Biochemist: The target is a HigA-family antitoxin from Desulfobulbales, possibly one domain of it: MGAMHNPPHPGEIIKEDVLEAEGISVTEASRQLGVSRVTLSRLLNGKSGISVDMALRLSQWLGTTPELWLRMQDSCDLWQAGKTKRPKVKPLQSRETTSSPS

The starting nanobody, numbered sequentially along its chain, is: QVQLQESGGGLVQPGGSLRLSCAASGRTFGSFMMSWFRQAPGKEREFVAVAFKHTGTKFYADSVQGRFTVSRDDAKNTVYLQMNSLKPEDTAVYYCAINLVDPGGRILAYWGQGTQVTVSA

The predicted pose of the binder on its target:
């Protein structure tokens, strides 16, 4: 429960849970999704993320919402980006009692 | 051929808990993907949670993250949704869905009939 630790890339989920486990080739999946094999292969191997267009296609294909795929991508990106150091950034402080913007 | 039956819905007070079950019958071979959706009156059906079979990955809508837990028992072809810290905005008909791949490689989706969850003081 709580924040996901080391979330898998959404392409890995599609590759392992849909294609490999169920015996669907990349060629057949790309045909059903209506994208090039190159486009799909890059996603499956983590070389590209899930675009809005791909999220819409996947939601129709798998009966999900497009937000599912986009959120998976964001979770993966945030976790991976957290491994890199950044300069410290001071909070924006306009008043002593001001809470963070929502 | 494949039929889904949700159960476990009901009336509960805010802050309460419910556990939904969805049992699949008929020709099932362990769905690669089992999901929960919900639809409140006057709203479109929305995604709640998903459990993938092989990676074991689980994902949740932001509105339920940290309060709901999806799990699956593949031996019983059943998916569960544990709903804790329920709020009035969780009031909806909850639907389960499963996905199977036919021999031709096409993805088939099956939906349950829904179970009502009402969170009211």
């Amino acid at each position: 429960m709580g924040a996901m630790h080391n979330p898998p890339h959404p392409g890995e989920i599609i590759k392992e849970d849909v294609l490999e486990a169920e015996g669907i080739s990349v060629t057949e999946a790309s045909r059903q999704l209506g994208v090039s094999r190159v486009t799909l292969s890059r996603l499956l191997n983590g070389k590209s993320g899930i675009s809005v267009d791909m999220a819409l296609r996947l939601s129709q294909w798998l009966g999900t919402t497009p937000e599912l795929w986009l959120r998976m991508q964001d979770s993966c990106d945030l976790w991976q980006a957290g491994k890199t150091k950044r300069p410290k950034v001071k909070p924006l402080q306009s008043r002593e009692t001001t809470s963070s913007p929502s | 051929q494949v039929q889904l039956q949700e159960s476990g819905g009901g009336l509960v007070q805010p802050g309460g808990s419910l556990r939904l079950s969805c049992a699949a019958s008929g020709r099932t071979f362990g769905s690669f993907m089992m999901s929960w959706f919900r639809q409140a009156p006057g709203k479109e059906r929305e995604f709640v949670a998903v459990a993938f079979k092989h990676t074991g990955t689980k994902f949740y809508a932001d509105s339920v993250q940290g309060r709901f837990t999806v799990s699956r028992d593949d031996a019983k072809n059943t998916v569960y949704l544990q709903m804790n810290s329920l709020k009035p905005e969780d009031t909806a008909v909850y639907y389960c869905a499963i996905n199977l791949v036919d021999p031709g490689g096409r993805i088939l989706a099956y939906w349950g009939q829904g179970t009502q969850v009402t969170v009211s003081a």

What does the site look like?

Structural biologist: It is largely helical, with target Ile13, Val18, Leu62, Leu68, Trp69 and Met72 forming a nonpolar surface beside acidic Glu16, Asp17 and Glu22. The nanobody meets it with all three CDR loops and some framework. Every structure and binding effect here is a computational prediction, with no experimental measurement behind it.

Biochemist: Each round edits the best design so far, the parent. Where does V50R/V101L/G105W land relative to the starting one?

Structural biologist: Far below it in predicted binding. No reliable pose emerges. In the parent, Val50 in CDR2 rests on target Leu68, while in CDR3 Val101 meets target Glu22 and Ile24, and Gly105 hydrogen-bonds to target Gln32. Added bulk or a buried charge may be responsible.

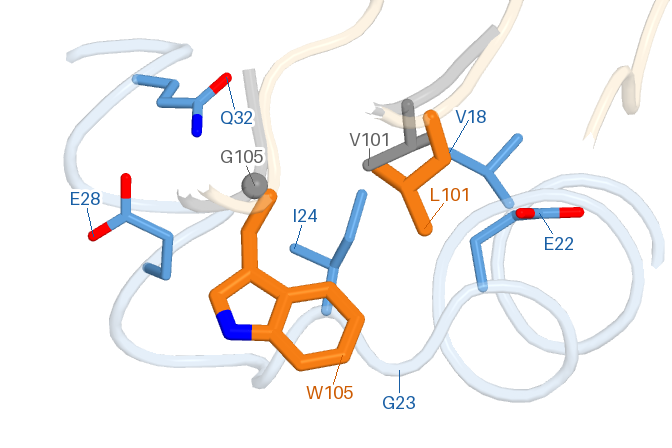
G105W and V101L laid onto the parent's pose near target Glu22, Ile24 and Gln32, with old side chains gray, new ones orange and target residues blue. Throughout, dashed lines are the polar contacts of just the one model drawn; only those that persist from model to model count as bonds in the text.

Biochemist: With F59E/G105A/I107Y, does the binder hold on any differently?

Structural biologist: Yes, it is predicted to lose much of its hold, and the pose is uncertain. Glutamate seems a poor substitute for Phe59 in CDR2, which covers target Met4, Leu68, Arg71 and Met72. Tyrosine might also crowd Ile107's place against target Trp61 and Leu62.

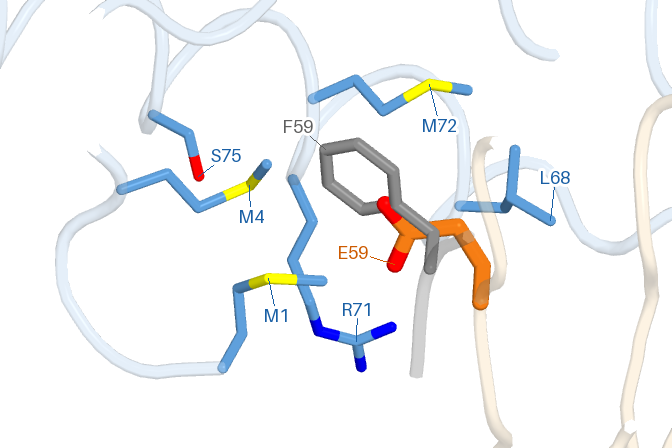
F59E beside target Met4, Leu68, Arg71 and Met72.

Biochemist: How would you categorise G105L/I107V/A109Q?

Structural biologist: Affinity-enhancing in the predictions, so it becomes the parent. Leu105 keeps the backbone bond to target Gln32 and adds packing on Glu28. Val107 still meets target Trp61 and Leu62. Gln109 reaches further than alanine and hydrogen-bonds to the backbone of target Gly63. These additions plausibly help, but I can't divide the credit.

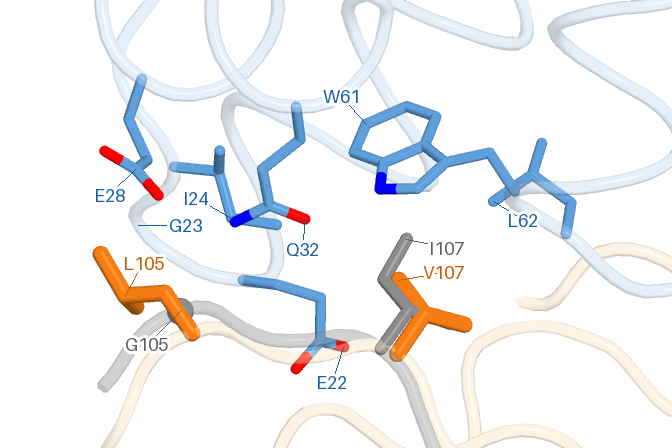
I107V and G105L near target Glu28, Gln32, Trp61 and Leu62.

Biochemist: Where does T57V/V101I/G104D stand against that parent?

Structural biologist: Level in predicted binding, so the parent stays. Val57 in CDR2 matches threonine's shape and its packing on target Pro8 and Ile13. Ile101 keeps target Glu22 but loses Ile24, and position 104 has no lasting contact either way.

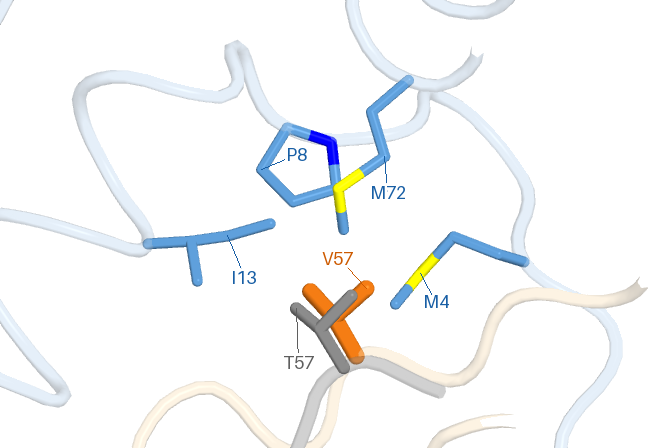
T57V beside target Pro8 and Ile13.

Biochemist: Should I expect G30L/F32H/K58L to leave binding intact?

Structural biologist: No, expect a change much for the worse. Phe32 in CDR1 lies against target Val18, Glu22 and Leu62. Histidine moves to target Asp17 and Ala21, and its new hydrogen bond to Asp17 probably can't repay the lost nonpolar packing. Neither leucine finds a steady partner.

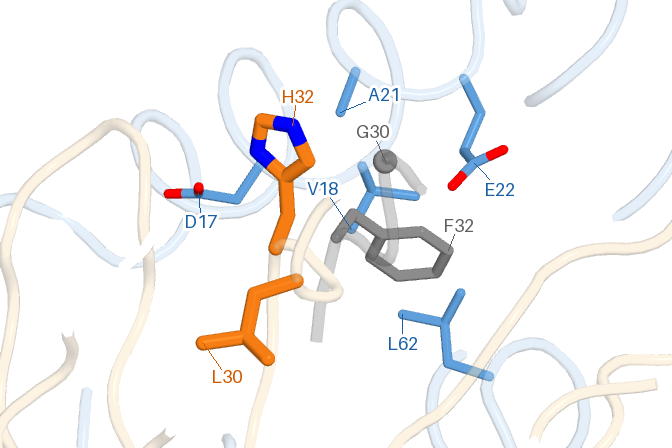
F32H and G30L near target Asp17, Val18, Ala21 and Leu62.

Biochemist: Where does F32V/V50L/H54Y land?

Structural biologist: Far below the parent, as modelled. Leu50 retains target Leu68, and Tyr54 repeats histidine's contacts with target Asp17 and Ala21. The short Val32 only grazes the target and misses Leu62, making it the likeliest cause.

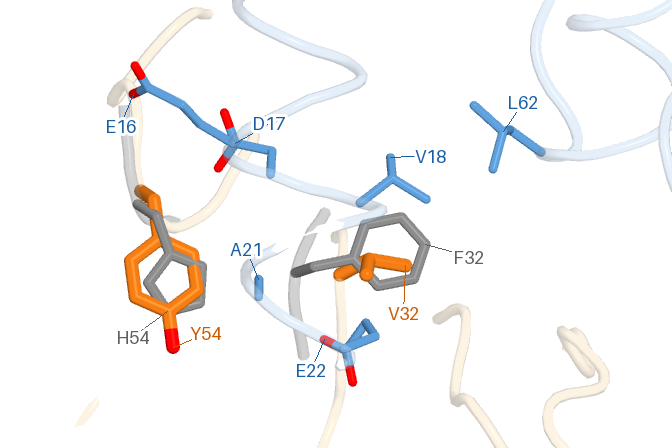
H54Y and F32V near target Asp17, Val18, Ala21 and Glu22.

Biochemist: Does F52L/F59L/L105D alter the hold?

Structural biologist: Yes, the predicted hold is much weaker. Phe52 in CDR2 spans target Ile13, Asp17, Trp69 and Met72, but leucine reaches only the first two. Leu59 loses target Met4 and Arg71, and Asp105 gives up packing on Glu28. Leucine is nonpolar too, so the rings' size and shape probably matter.

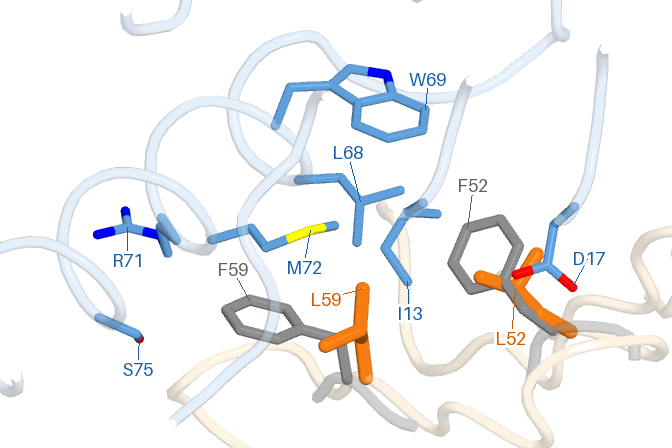
F59L and F52L near target Ile13, Trp69, Arg71 and Met72.

Biochemist: Which category fits F59Y/N99Y/Q109N?

Structural biologist: Strongly affinity-reducing, by prediction. Tyr59 loses target Met4 and Arg71 despite keeping a ring. In CDR3, Tyr99 trades asparagine's bond to the backbone of target Leu62 for one to Gly63, and packs on both. The shorter Asn109 loses glutamine's bond to that glycine.

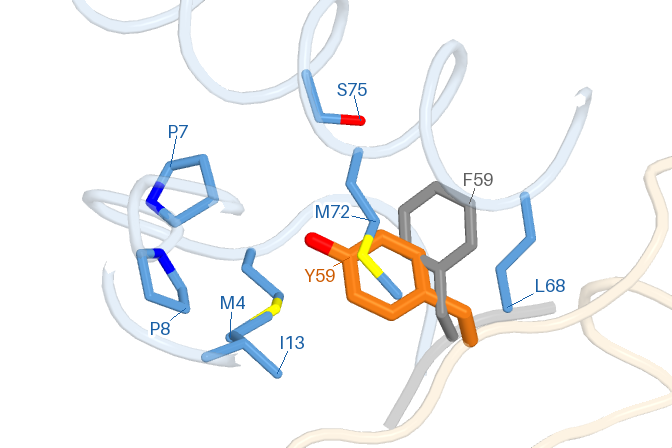
F59Y near target Met4, Leu68 and Met72.

Biochemist: How does S31L/K58T/G104D stand?

Structural biologist: Level with the parent in modelled binding, and it isn't kept. Leu31 just brushes target Glu22, Thr58 skims Met4 as lysine did, and Asp104 has no steady partner. These positions seem too peripheral to matter much.

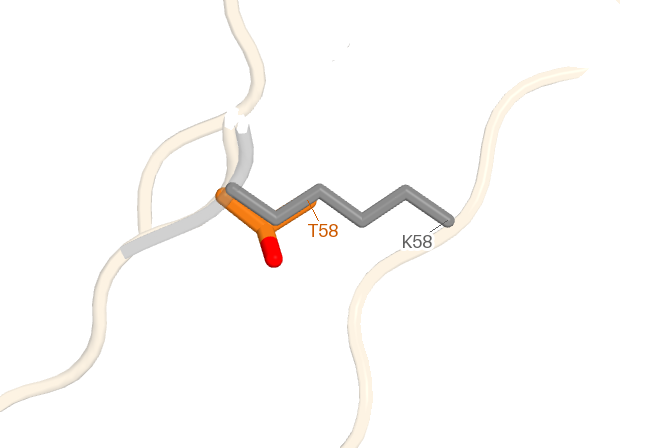
K58T, with no target residue close enough to be drawn.

Biochemist: Should I expect G30Y/K53N/N99F to change binding?

Structural biologist: Yes, it is expected to be much weaker. Tyr30 gains packing on target Ala21, but Asn53 loses the backbone bond that Lys53 makes to target Asp17. Phe99 touches target Gly63, yet its ring cannot replace asparagine's hydrogen bond. The lost polar contacts may outweigh the new packing.

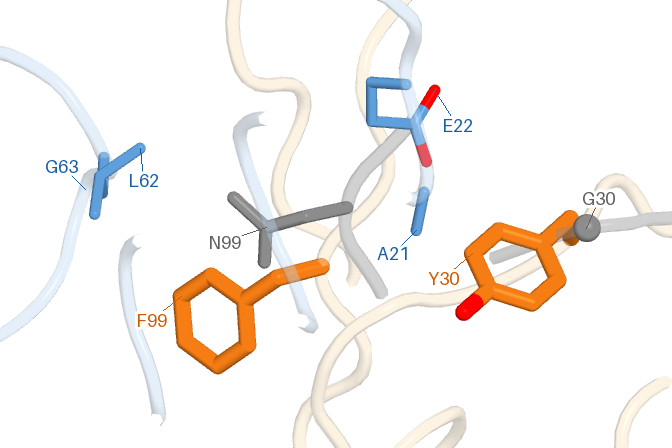
N99F and G30Y near target Ala21, Leu62 and Gly63.

Biochemist: Where does F52L/F59Y/V107F land?

Structural biologist: Far below the parent in the predictions, with no dependable pose to inspect. Both CDR2 edits have appeared in weaker variants already, and Phe107 adds bulk where valine fits against target Trp61 and Leu62. Any of them could contribute.

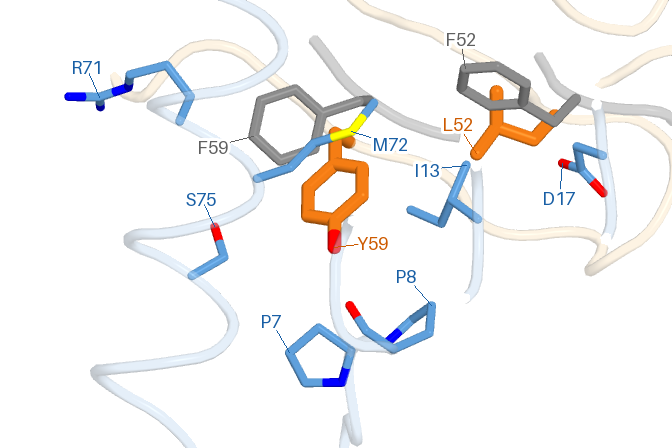
F59Y and F52L near target Ile13, Asp17, Arg71 and Met72.

Biochemist: Does G30R/F32Y/V101L hold on differently?

Structural biologist: Yes, far less well, as computed. Arg30 finds no stable partner, and Leu101 loses target Ile24. Tyr32 keeps target Val18 and Leu62, even bonding to the latter's backbone, but drops Glu22. Leu105 also loses its bond to target Gln32. These shifts don't clearly explain so large a fall.

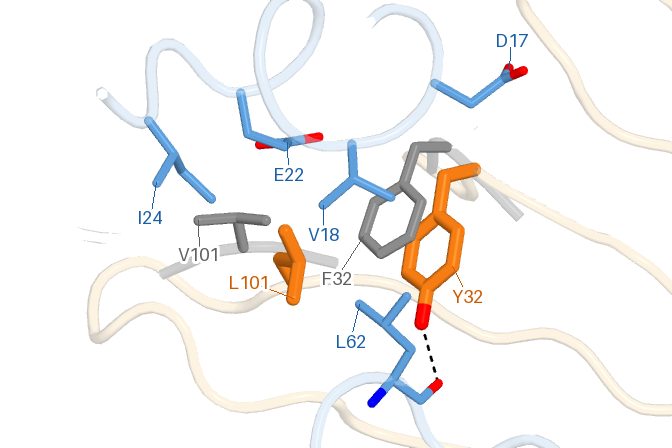
F32Y and V101L near target Val18, Glu22, Ile24 and Leu62.

Biochemist: How would you classify F32L/H54N/N99W?

Structural biologist: As strongly affinity-reducing in the model. Asn54 adds a bond to the backbone of target Glu16, and Trp99 packs on target Leu62 and Gly63, bonding to the latter. But Leu32 loses target Val18 and Leu62, again suggesting that contacts added nearby don't replace the phenyl ring.

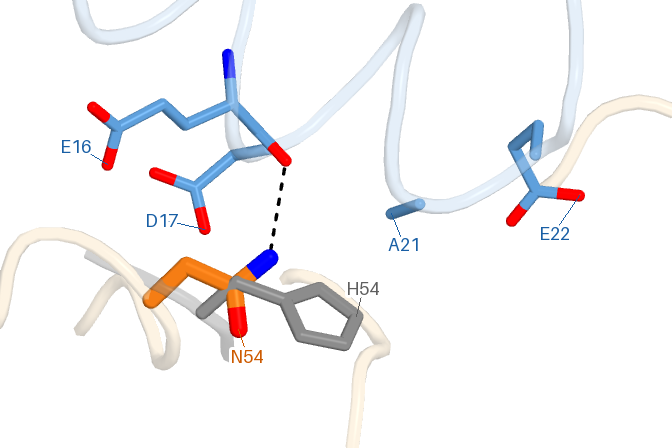
H54N beside target Glu16 and Asp17.

Biochemist: Where does G30S/T57P/F59P stand?

Structural biologist: Far behind the parent in predicted binding. Ser30 remains marginal, Pro57 exchanges target Ile13 for Met4, and Pro59 loses target Met4 and Arg71. Prolines also restrict the backbone and lack its amide hydrogen, which could distort CDR2.

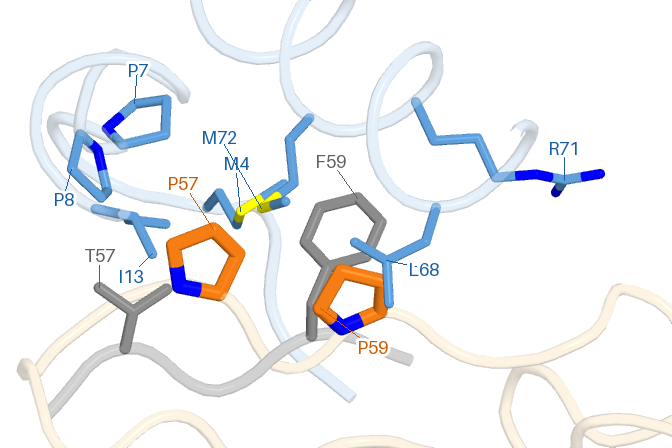
F59P and T57P near target Met4, Pro8, Ile13 and Arg71.

Biochemist: Would F52M/F59L/N99S leave binding intact?

Structural biologist: No, it is predicted to be worse, though less drastically. Met52, like leucine, misses target Trp69 and Met72. Leu59 again keeps only target Leu68 and Met72, and Ser99 appears too short to bond to target Leu62. The contacts don't show why this drop is smaller.

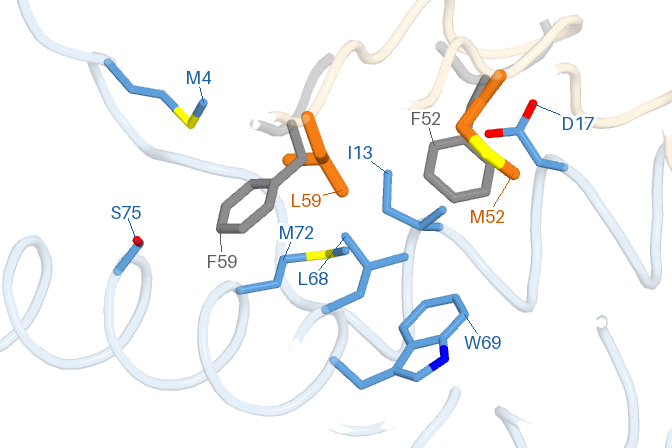
F59L and F52M near target Ile13, Leu68, Trp69 and Met72.

Biochemist: Where does T55N/T57I/F59H land?

Structural biologist: Far below the parent, by prediction. Thr55 in CDR2 bonds to target Asp17 through both backbone and hydroxyl, whereas Asn55 has no lasting contact, so polarity alone seems insufficient. Ile57 loses target Pro8, and His59 retains only target Leu68 while picking up Met1.

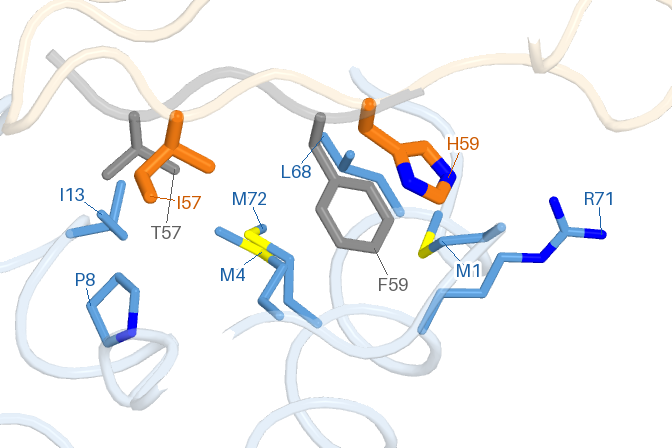
F59H and T57I near target Met1, Pro8, Ile13 and Leu68.

Biochemist: Does F32M/F52W/T55V change the hold?

Structural biologist: Yes, the modelled hold weakens greatly. Trp52 keeps phenylalanine's partners, and Met32 keeps target Val18 and Leu62. Val55 packs more widely, on target Pro8, Glu12, Ile13 and Glu16, but has no hydroxyl for Asp17. That may be costly, though CDR3 also loses contacts with target Ile24 and Gln32.

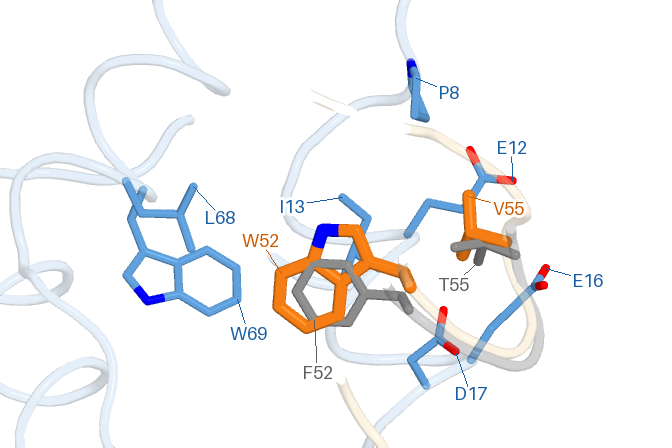
T55V and F52W near target Ile13, Glu16, Asp17 and Trp69.

Biochemist: What category is F32I/T57D/F59I?

Structural biologist: Strongly affinity-reducing, as predicted. Ile32 keeps only target Glu22, and Ile59 loses target Met4 and Arg71. Asp57 puts a negative charge close to target Asp17, and repulsion may explain why Lys53's bond to that residue disappears.

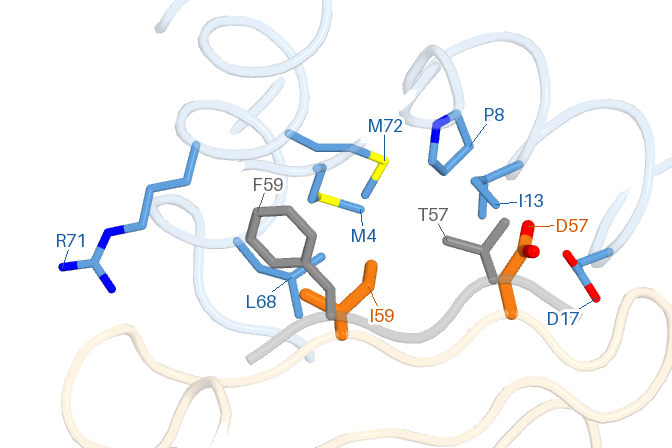
F59I and T57D near target Ile13, Asp17, Arg71 and Met72.

Biochemist: Where does F29S/T57V/D102G stand?

Structural biologist: Ahead in predicted binding, so it becomes the parent. Val57 keeps target Pro8 and Ile13, while positions 29 in CDR1 and 102 in CDR3 have no steady contact before or after. Asn99 gains a bond to target Gly63, but some packing is lost elsewhere. Much the same happens in the earlier, neutral round with T57V, so the contacts don't explain the gain.

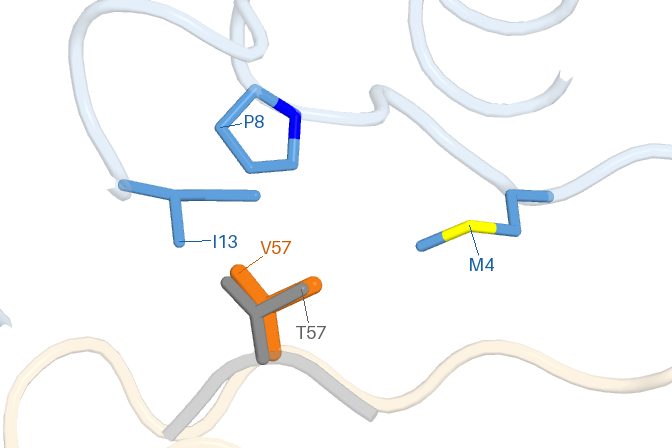
T57V beside target Met4, Pro8 and Ile13.

Biochemist: Which design is best overall?

Structural biologist: That one, which carries G105L/I107V/A109Q and F29S/T57V/D102G. It is predicted to bind far better than the start, with a confidently modelled interface. Its sequence is: QVQLQESGGGLVQPGGSLRLSCAASGRTSGSFMMSWFRQAPGKEREFVAVAFKHTGVKFYADSVQGRFTVSRDDAKNTVYLQMNSLKPEDTAVYYCAINLVGPGLRVLQYWGQGTQVTVSA

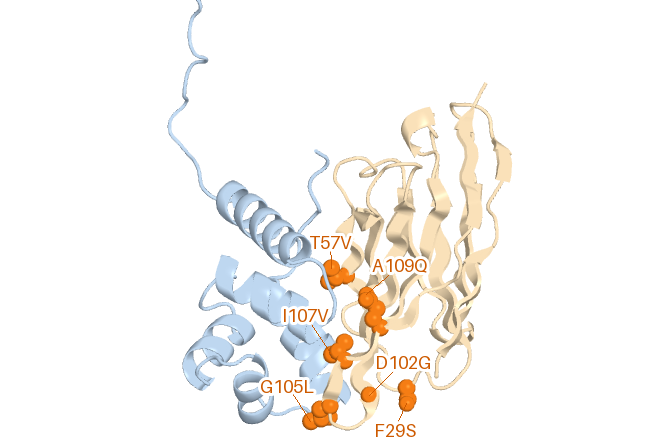
The final complex, with the target pale blue, the binder pale orange and side chains that differ from the start as orange spheres.

Biochemist: So what does this target want from a binder?

Structural biologist: The predictions favor phenylalanine at binder positions 32, 52 and 59, covering target Val18 and Leu62, Ile13 and Trp69, and Met4 and Met72, respectively. Every variant replacing one fares worse, though always alongside other edits. They also favor backbone bonds from binder residues 53 to 55 to target Asp17, reinforced by Thr55's hydroxyl, and a compact, uncharged threonine or valine at 57.

In CDR3, the favored pattern is Asn99 and Gln109 bonding to the target backbone around Leu62 and Gly63, with nonpolar Val101, Leu105 and Val107 against target Glu22, Ile24 and Trp61. Binder positions 31, 58 and 104 appear tolerant. The predictions argue against rings at 99 or 107, prolines at 57 and 59, and a negative charge beside target Asp17.